Engineer: The target is a DUF1890 domain-containing protein from Methanosarcinales: MIKSQKEYRVLLLLGCPEVPVQTSLAIYLTDLLDRKGAQVTIAGNNAALELVRTADPAGHYIKDTADLDTTIGALAGKDVDADICYVFIHNDAGVSYLATASALVSGESVGIIFGKNAQVLGQQCDDLGLTNIHAKAVHNPRPLKSKILSEVERWAASTK

The starting minibinder is: MEIKKEISEEEEKELKEKVREIAKELGIKIIKIFVQRLKDGNLIFVIHEKKSIYAVIVKPKEDNYELEFESKNKKFSIILELKLQ

Here is the predicted structure of the unmutated complex.
Amino acid sequence: MIKSQKEYRVLLLLGCPEVPVQTSLAIYLTDLLDRKGAQVTIAGNNAALELVRTADPAGHYIKDTADLDTTIGALAGKDVDADICYVFIHNDAGVSYLATASALVSGESVGIIFGKNAQVLGQQCDDLGLTNIHAKAVHNPRPLKSKILSEVERWAASTK
Amino acid sequence: MEIKKEISEEEEKELKEKVREIAKELGIKIIKIFVQRLKDGNLIFVIHEKKSIYAVIVKPKEDNYELEFESKNKKFSIILELKLQ
Repeated sequence: MIKSQKEYRVLLLLGCPEVPVQTSLAIYLTDLLDRKGAQVTIAGNNAALELVRTADPAGHYIKDTADLDTTIGALAGKDVDADICYVFIHNDAGVSYLATASALVSGESVGIIFGKNAQVLGQQCDDLGLTNIHAKAVHNPRPLKSKILSEVERWAASTK
Repeated sequence: MEIKKEISEEEEKELKEKVREIAKELGIKIIKIFVQRLKDGNLIFVIHEKKSIYAVIVKPKEDNYELEFESKNKKFSIILELKLQ
């Protein structure tokens, strides 16, 4: 049953898959967004994309993937856009991608910061006015999982 | 004939300083500048001010550079031509 005329486009930017929780949290976030009726694209490098595809061999969650650098170029060229972009961050490169997404995406951009340096990276994002959630999540997804759920509920409420 | 132009690391540094100068003339108080090299050979500089973010897309041309400054909220968009010489 279709309840809404607007189908929201959500973009996830994945970092290099050096920290174990990224793949599982990306799939979790995708599932939450799909349940809200959003169209989700996951952008990442080959390694990150291979991991999410391998974790979802039947294609139950992952419907659309794209190369990270190609996606950034397409955003800059205004060939694609998103109502919200979630950027997975475990290092300084992730902060740079969040800043870039914030400049290029018409809608919101939100950092999802994880790994052992999450507090410091969160402070860096705060200093730059970059919206984010963070938790020290290396192998254990639970602390960040609850914050992701709250963020999706916040965003879903804002789209009414 | 395909013409492929790449912006060198030295040119990138010069462009960054010119972008910084232009931003200051526009009254932008720069906190941080990020750079991304785009697949098509263009650069994007992302300028952070405390409550505002600006994108500067730099397109290399035959003899100069085309700079497109814009604010995220689309209040502001300026296209400039720049020579480094």

Where do they meet?

Analyst: The binder's strands lie against target helices. Binder F34, V46 and I53 cover a patch around target A99 and A103, while K32 and H48 reach target L128. Binder Q36 hydrogen-bonds to target S96 and T100, E70 pairs with target K78, and K72 bonds to the target backbone at S102, V105 and G107. Every structure and binding outcome here is a prediction, with no measurement behind it.

Engineer: What does H48I, in the binder's second strand, do?

Analyst: Computed binding goes up sharply. Histidine packs against target A99, L128 and L130 and hydrogen-bonds to the L128 backbone, whereas isoleucine only grazes those residues. The contacts alone don't explain the gain, though a nonpolar, strand-favoring residue may suit this greasy patch better. This mutant becomes the parent sequence.

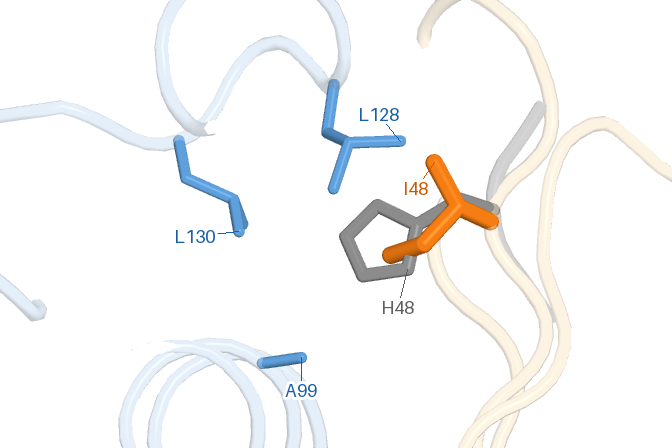
H48I beside target A99, L128 and L130, with the old side chain gray, the new one orange and target residues blue. Each close-up shows one of several predicted models, with close polar atoms joined by dashes; the discussion ignores those that don't recur across predictions.

Engineer: How about K32H/F34K/I44L/K72Y?

Analyst: It is far less likely to bind, by the model, and is dropped. Its placement is too uncertain to read new contacts. Plausibly, it hurts to put a charge where F34 covers target V95, S96, A99 and L128, or to remove K72's backbone-binding amine, but neither change is isolated.

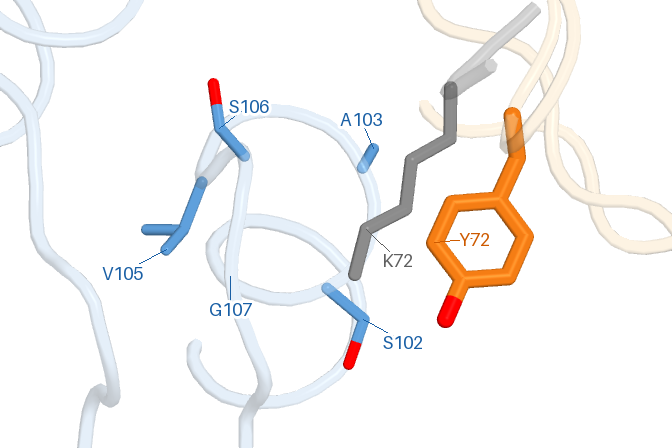
K72Y, laid onto the earlier pose, near target S102, V105 and G107.

Engineer: And L82V, in the fifth strand?

Analyst: Predicted affinity is about the same. Neither side chain holds a contact with the target, and the parent sequence keeps leucine.

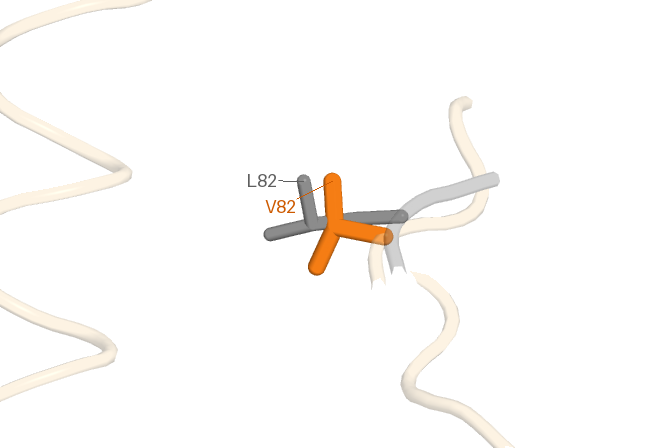
L82V, with no target residue close enough to draw.

Engineer: What happens with K16E/K39R?

Analyst: It scores level with the parent sequence and isn't retained. Helix position 16 is off the interface. In the loop, arginine preserves lysine's salt bridge to target D67 but loses its packing on D69, and binder L38 leaves target G73.

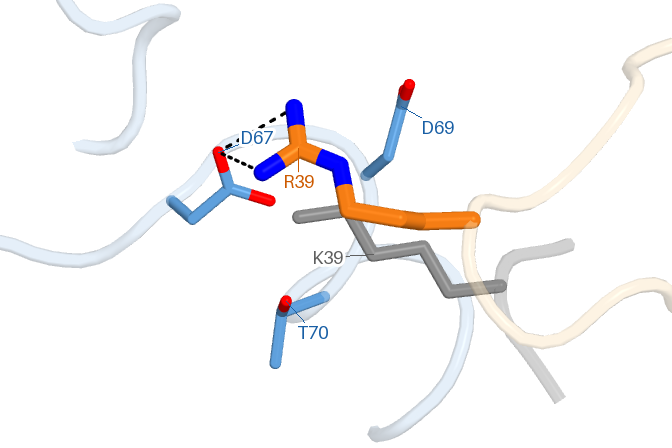
K39R near target D67, D69 and T70.

Engineer: What about E9F, in the helix?

Analyst: Computed binding hardly moves, so E9 stays. The aromatic ring, like the glutamate, finds no lasting partner on the target.

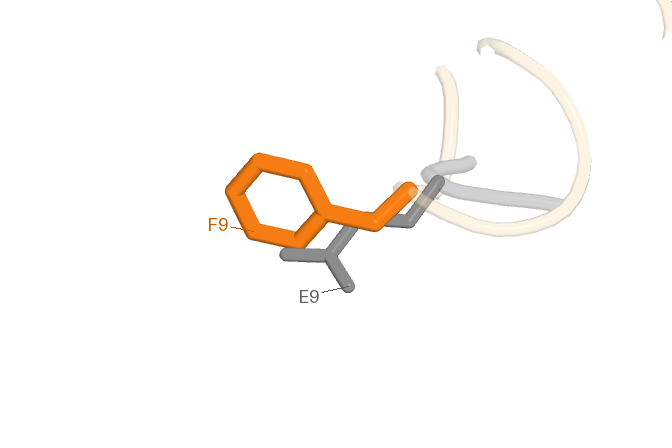
E9F, with no target residue in drawing range.

Engineer: How does M1G/N42V fare?

Analyst: Predicted affinity increases, making this the parent sequence. Neither the terminal position nor second-strand position 42 steadily touches the target, so the effect looks indirect, perhaps through valine's preference for strands. Binder L38 shifts from target G73 to D69, K39 trades its D67 salt bridge for a backbone hydrogen bond with D69, and I48 packs against target L130.

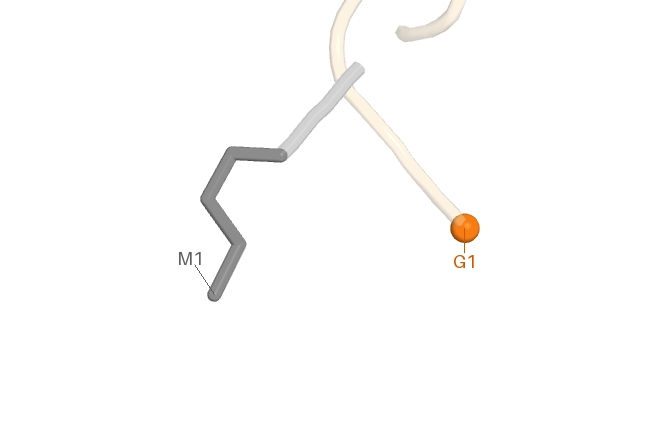
M1G, with the old binder laid onto the new pose and no target residue nearby.

Engineer: What comes of R37L/L38E/K39Y/V46I?

Analyst: It scores far below the parent sequence and is discarded. E38 gives up leucine's packing on target D69 and I72, and Y39 moves from target D69 to T70. Isoleucine 46 keeps only T100 of valine's target partners, losing A99 and A103. L37 gains target D69 and I72, but binder F34 and K32 lose packing. Making the binder more negative beside target aspartates may contribute.

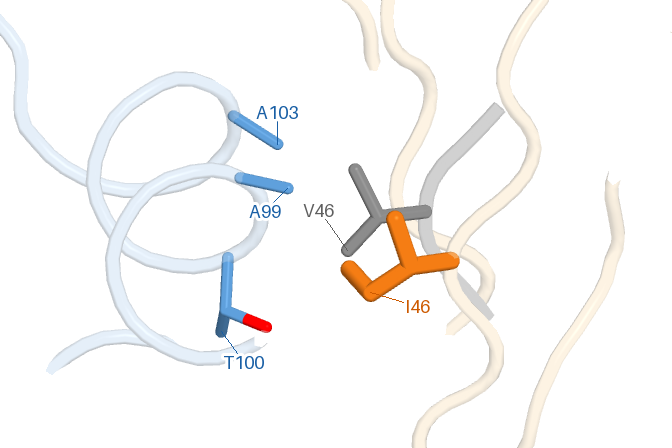
V46I beside target A99, T100 and A103.

Engineer: And I31W/F34S/I53L/E70W?

Analyst: Computed binding falls steeply, so none is kept. Little S34 only brushes target S96, abandoning the ring's broad coverage, and position 53 swings from target S102 and A103 to L130. W70 replaces the salt bridge to target K78 with packing on A76, K78 and L104, while W31 makes no stable contact. Binder Q36 also loses its bond to target S96. The new bulk apparently cannot offset these losses.

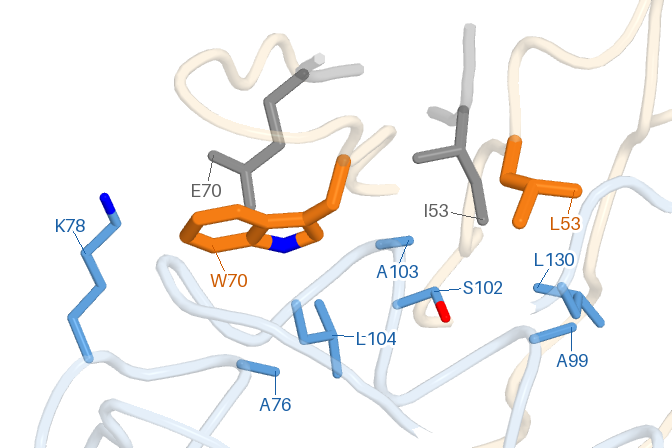
I53L and E70W among target A76, K78, A103, L104 and L130.

Engineer: Does E17K change anything?

Analyst: The model finds it about as likely to bind. This helix charge reversal lies off the interface and isn't carried forward.

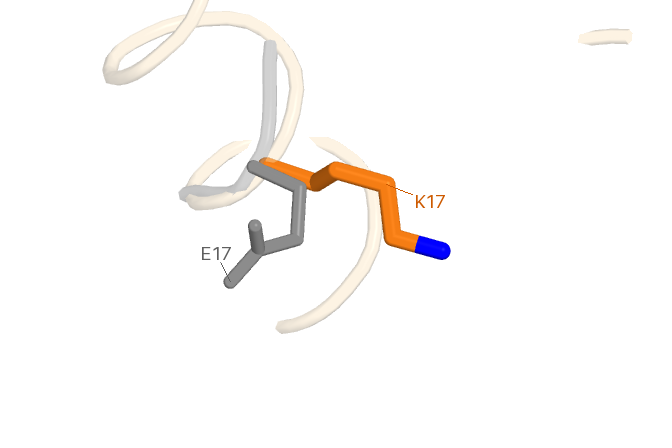
E17K, with no target residue near enough to show.

Engineer: What of F34Y/R37W/L38I/I44V?

Analyst: Predicted affinity decreases greatly, and the parent sequence stands. Tyrosine retains most of phenylalanine's packing but loses target V95, where its hydroxyl may be unwelcome. I38 slides from target D69 toward G73, W37 skims D69 as arginine does, and V44 keeps only a faint touch on target A76. Binder K39 shifts from target D69 to D67 and T70. These modest shifts don't identify a single cause.

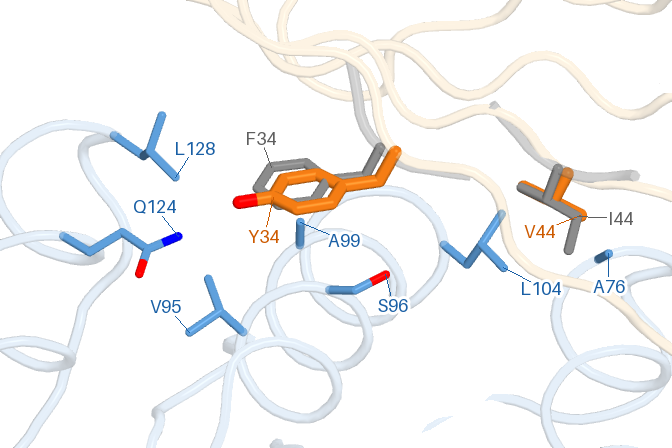
F34Y and I44V near target A76, V95, S96, A99 and L128.

Engineer: How does R37F/K39F/Y54V/K72I compare?

Analyst: By the model, it is much less likely to bind, and it is set aside. Isoleucine's side chain cannot donate K72's hydrogen bonds to the target backbone. F39 packs on target D69 and T70 but lacks the charge and backbone bond, F37 still skims D69, and V54 loses a light touch on target A103. Binder V46, I48 and I53 also lose packing. Stripping positive, polar groups is a plausible cause.

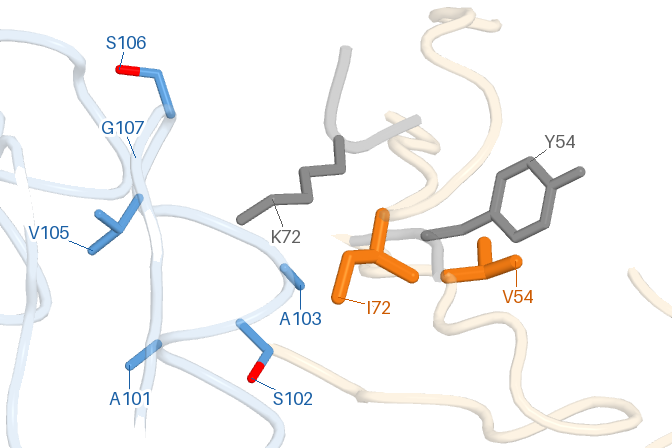
K72I and Y54V near target S102, A103, V105 and G107.

Engineer: And S77N, in the fifth strand?

Analyst: Computed binding is essentially unchanged. Neither polar residue engages the target, and serine remains.

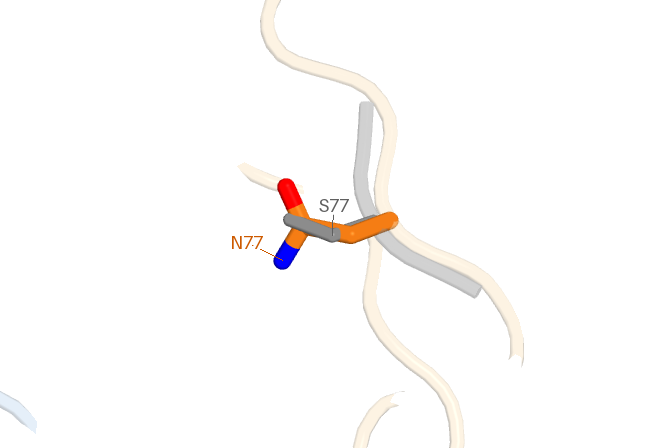
S77N, with no target residue within drawing distance.

Engineer: What does L43V do in the second strand?

Analyst: It scores below the parent sequence, so leucine stays. Neither residue holds a target contact, but binder K39 swaps its backbone bond with target D69 for a D67 salt bridge. The smaller side chain may support the binder's fold less well.

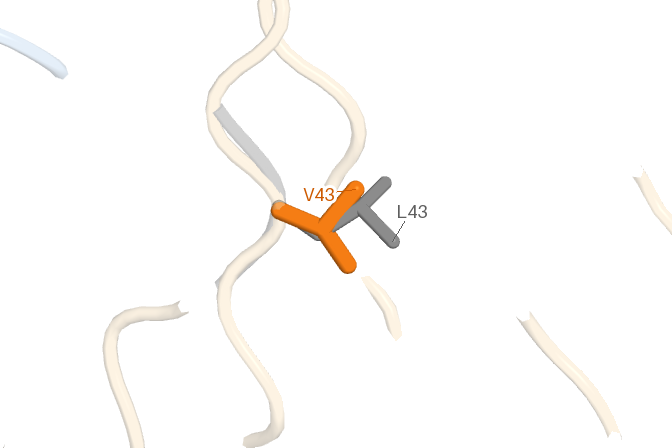
L43V, with no target residue close by.

Engineer: What about the loop mutations K39M/K50A?

Analyst: Predicted affinity drops a long way, and both are rejected. Methionine preserves the packing and backbone bond with target D69, and A50 loses only a glancing touch on target L128. Contacts explain little here. Both mutations remove positive charge, which may matter especially at 39, beside the target's aspartates.

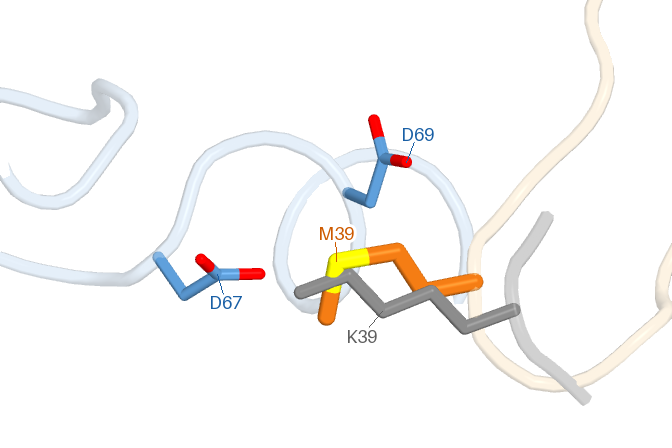
K39M beside target D67 and D69.

Engineer: And E14Q, in the helix?

Analyst: It scores on a par with the parent sequence and isn't adopted. Neither the acid nor the amide has a steady target partner.

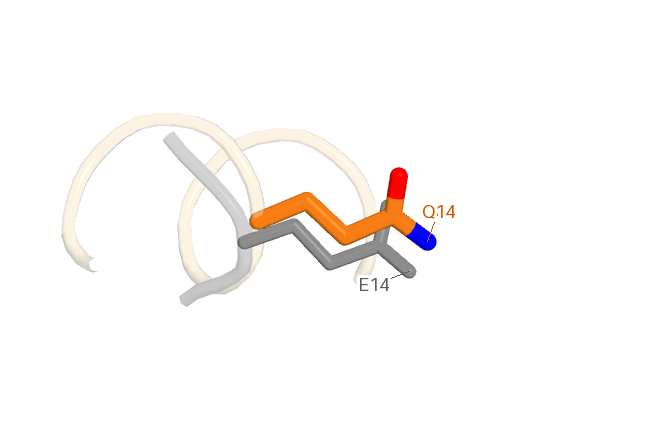
E14Q, with no target residue close enough to appear.

Engineer: How does K39R/I47L/E49T/A55R turn out?

Analyst: Computed binding goes up, and this becomes the parent sequence. R39 keeps the backbone bond and packing with target D69 while forming salt bridges to D67 and D69. Where alanine hardly reaches, third-strand R55 packs on target A103 and L104 and bonds to the A103 backbone, despite the like charge of target K78 nearby. L47 and T49 stay off the interface. Binder Q36 gains a bond to target Y97, while I48 loses target L130. The arginines are plausible contributors, but neither is isolated, and K39R brings no gain in its earlier pairing with K16E.

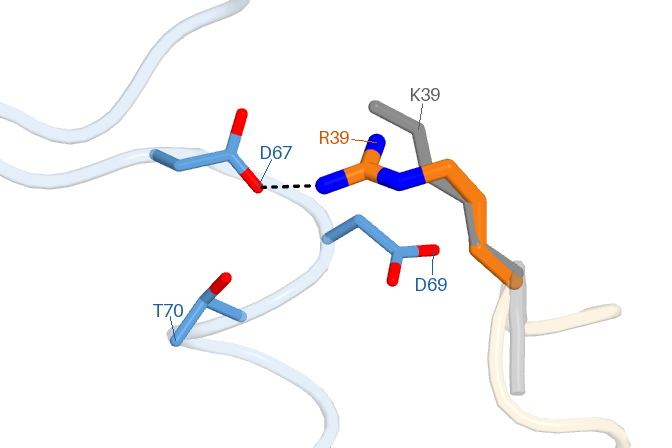
K39R facing target D67, D69 and T70.

Engineer: What happens with L38F/E68Y?

Analyst: This mutant is less likely to bind, by the model, and isn't kept. F38 covers target D69 and I72 as leucine does, but fourth-strand Y68 forfeits glutamate's salt bridge to target K78. Binder R39 loses its packing and backbone bond with target D69, and Q36 loses its bond to target Y97. Either the missing charge or the bulkier ring could be responsible.

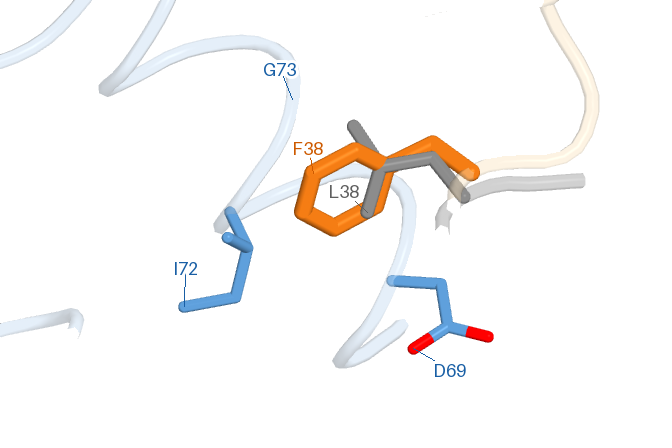
L38F beside target D69, I72 and G73.

Engineer: And D63N/S77N?

Analyst: Predicted affinity holds steady, and the parent sequence is unchanged. Neither the loop position nor the strand position settles against the target, before or after.

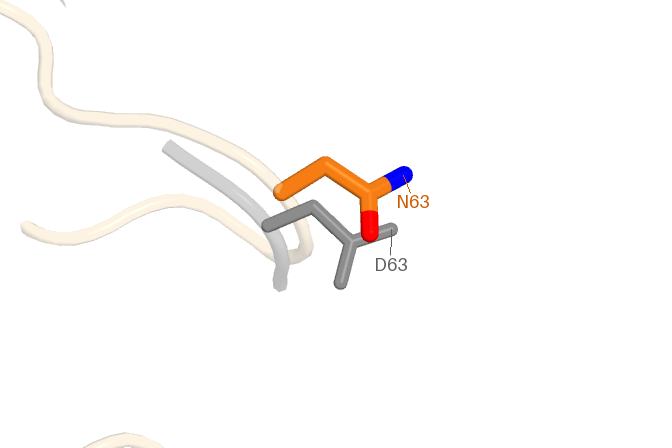
D63N, with no target residue near enough to draw.

Engineer: Which design is best overall?

Analyst: The one carrying M1G/K39R/N42V/I47L/H48I/E49T/A55R. It scores far above the start in predicted binding, with a confidently modelled interface.

Its sequence is: GEIKKEISEEEEKELKEKVREIAKELGIKIIKIFVQRLRDGVLIFVLITKKSIYRVIVKPKEDNYELEFESKNKKFSIILELKLQ

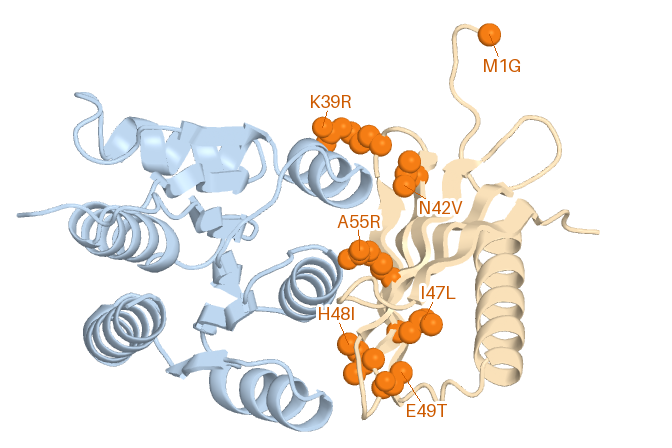
The final complex, with the target pale blue, the binder pale orange and side chains that differ from the start as orange spheres.

Engineer: So what does this target want from a binder?

Analyst: The predictions favor a nonpolar center over target V95, A99, A103 and L128, supplied by binder F34, V46, I48 and I53, with Q36 hydrogen-bonding to target S96, Y97 and T100. Isoleucine over histidine at 48 is the clearest single lesson, since most other evidence comes from combined mutations.

Around that center, they favor L38 against target I72, a positive residue at 39 facing target D67 and D69, and glutamates at 68 and 70 facing target K78. Binder R55 and K72 supply long hydrogen-bond donors to the target backbone at the helix end.

The things to avoid, going by the predictions, are replacing F34 with something small, charged or more polar, removing the positive charge at 39 or 72, trading the glutamates for aromatics, and shrinking L43, even though it makes no steady contact with the target.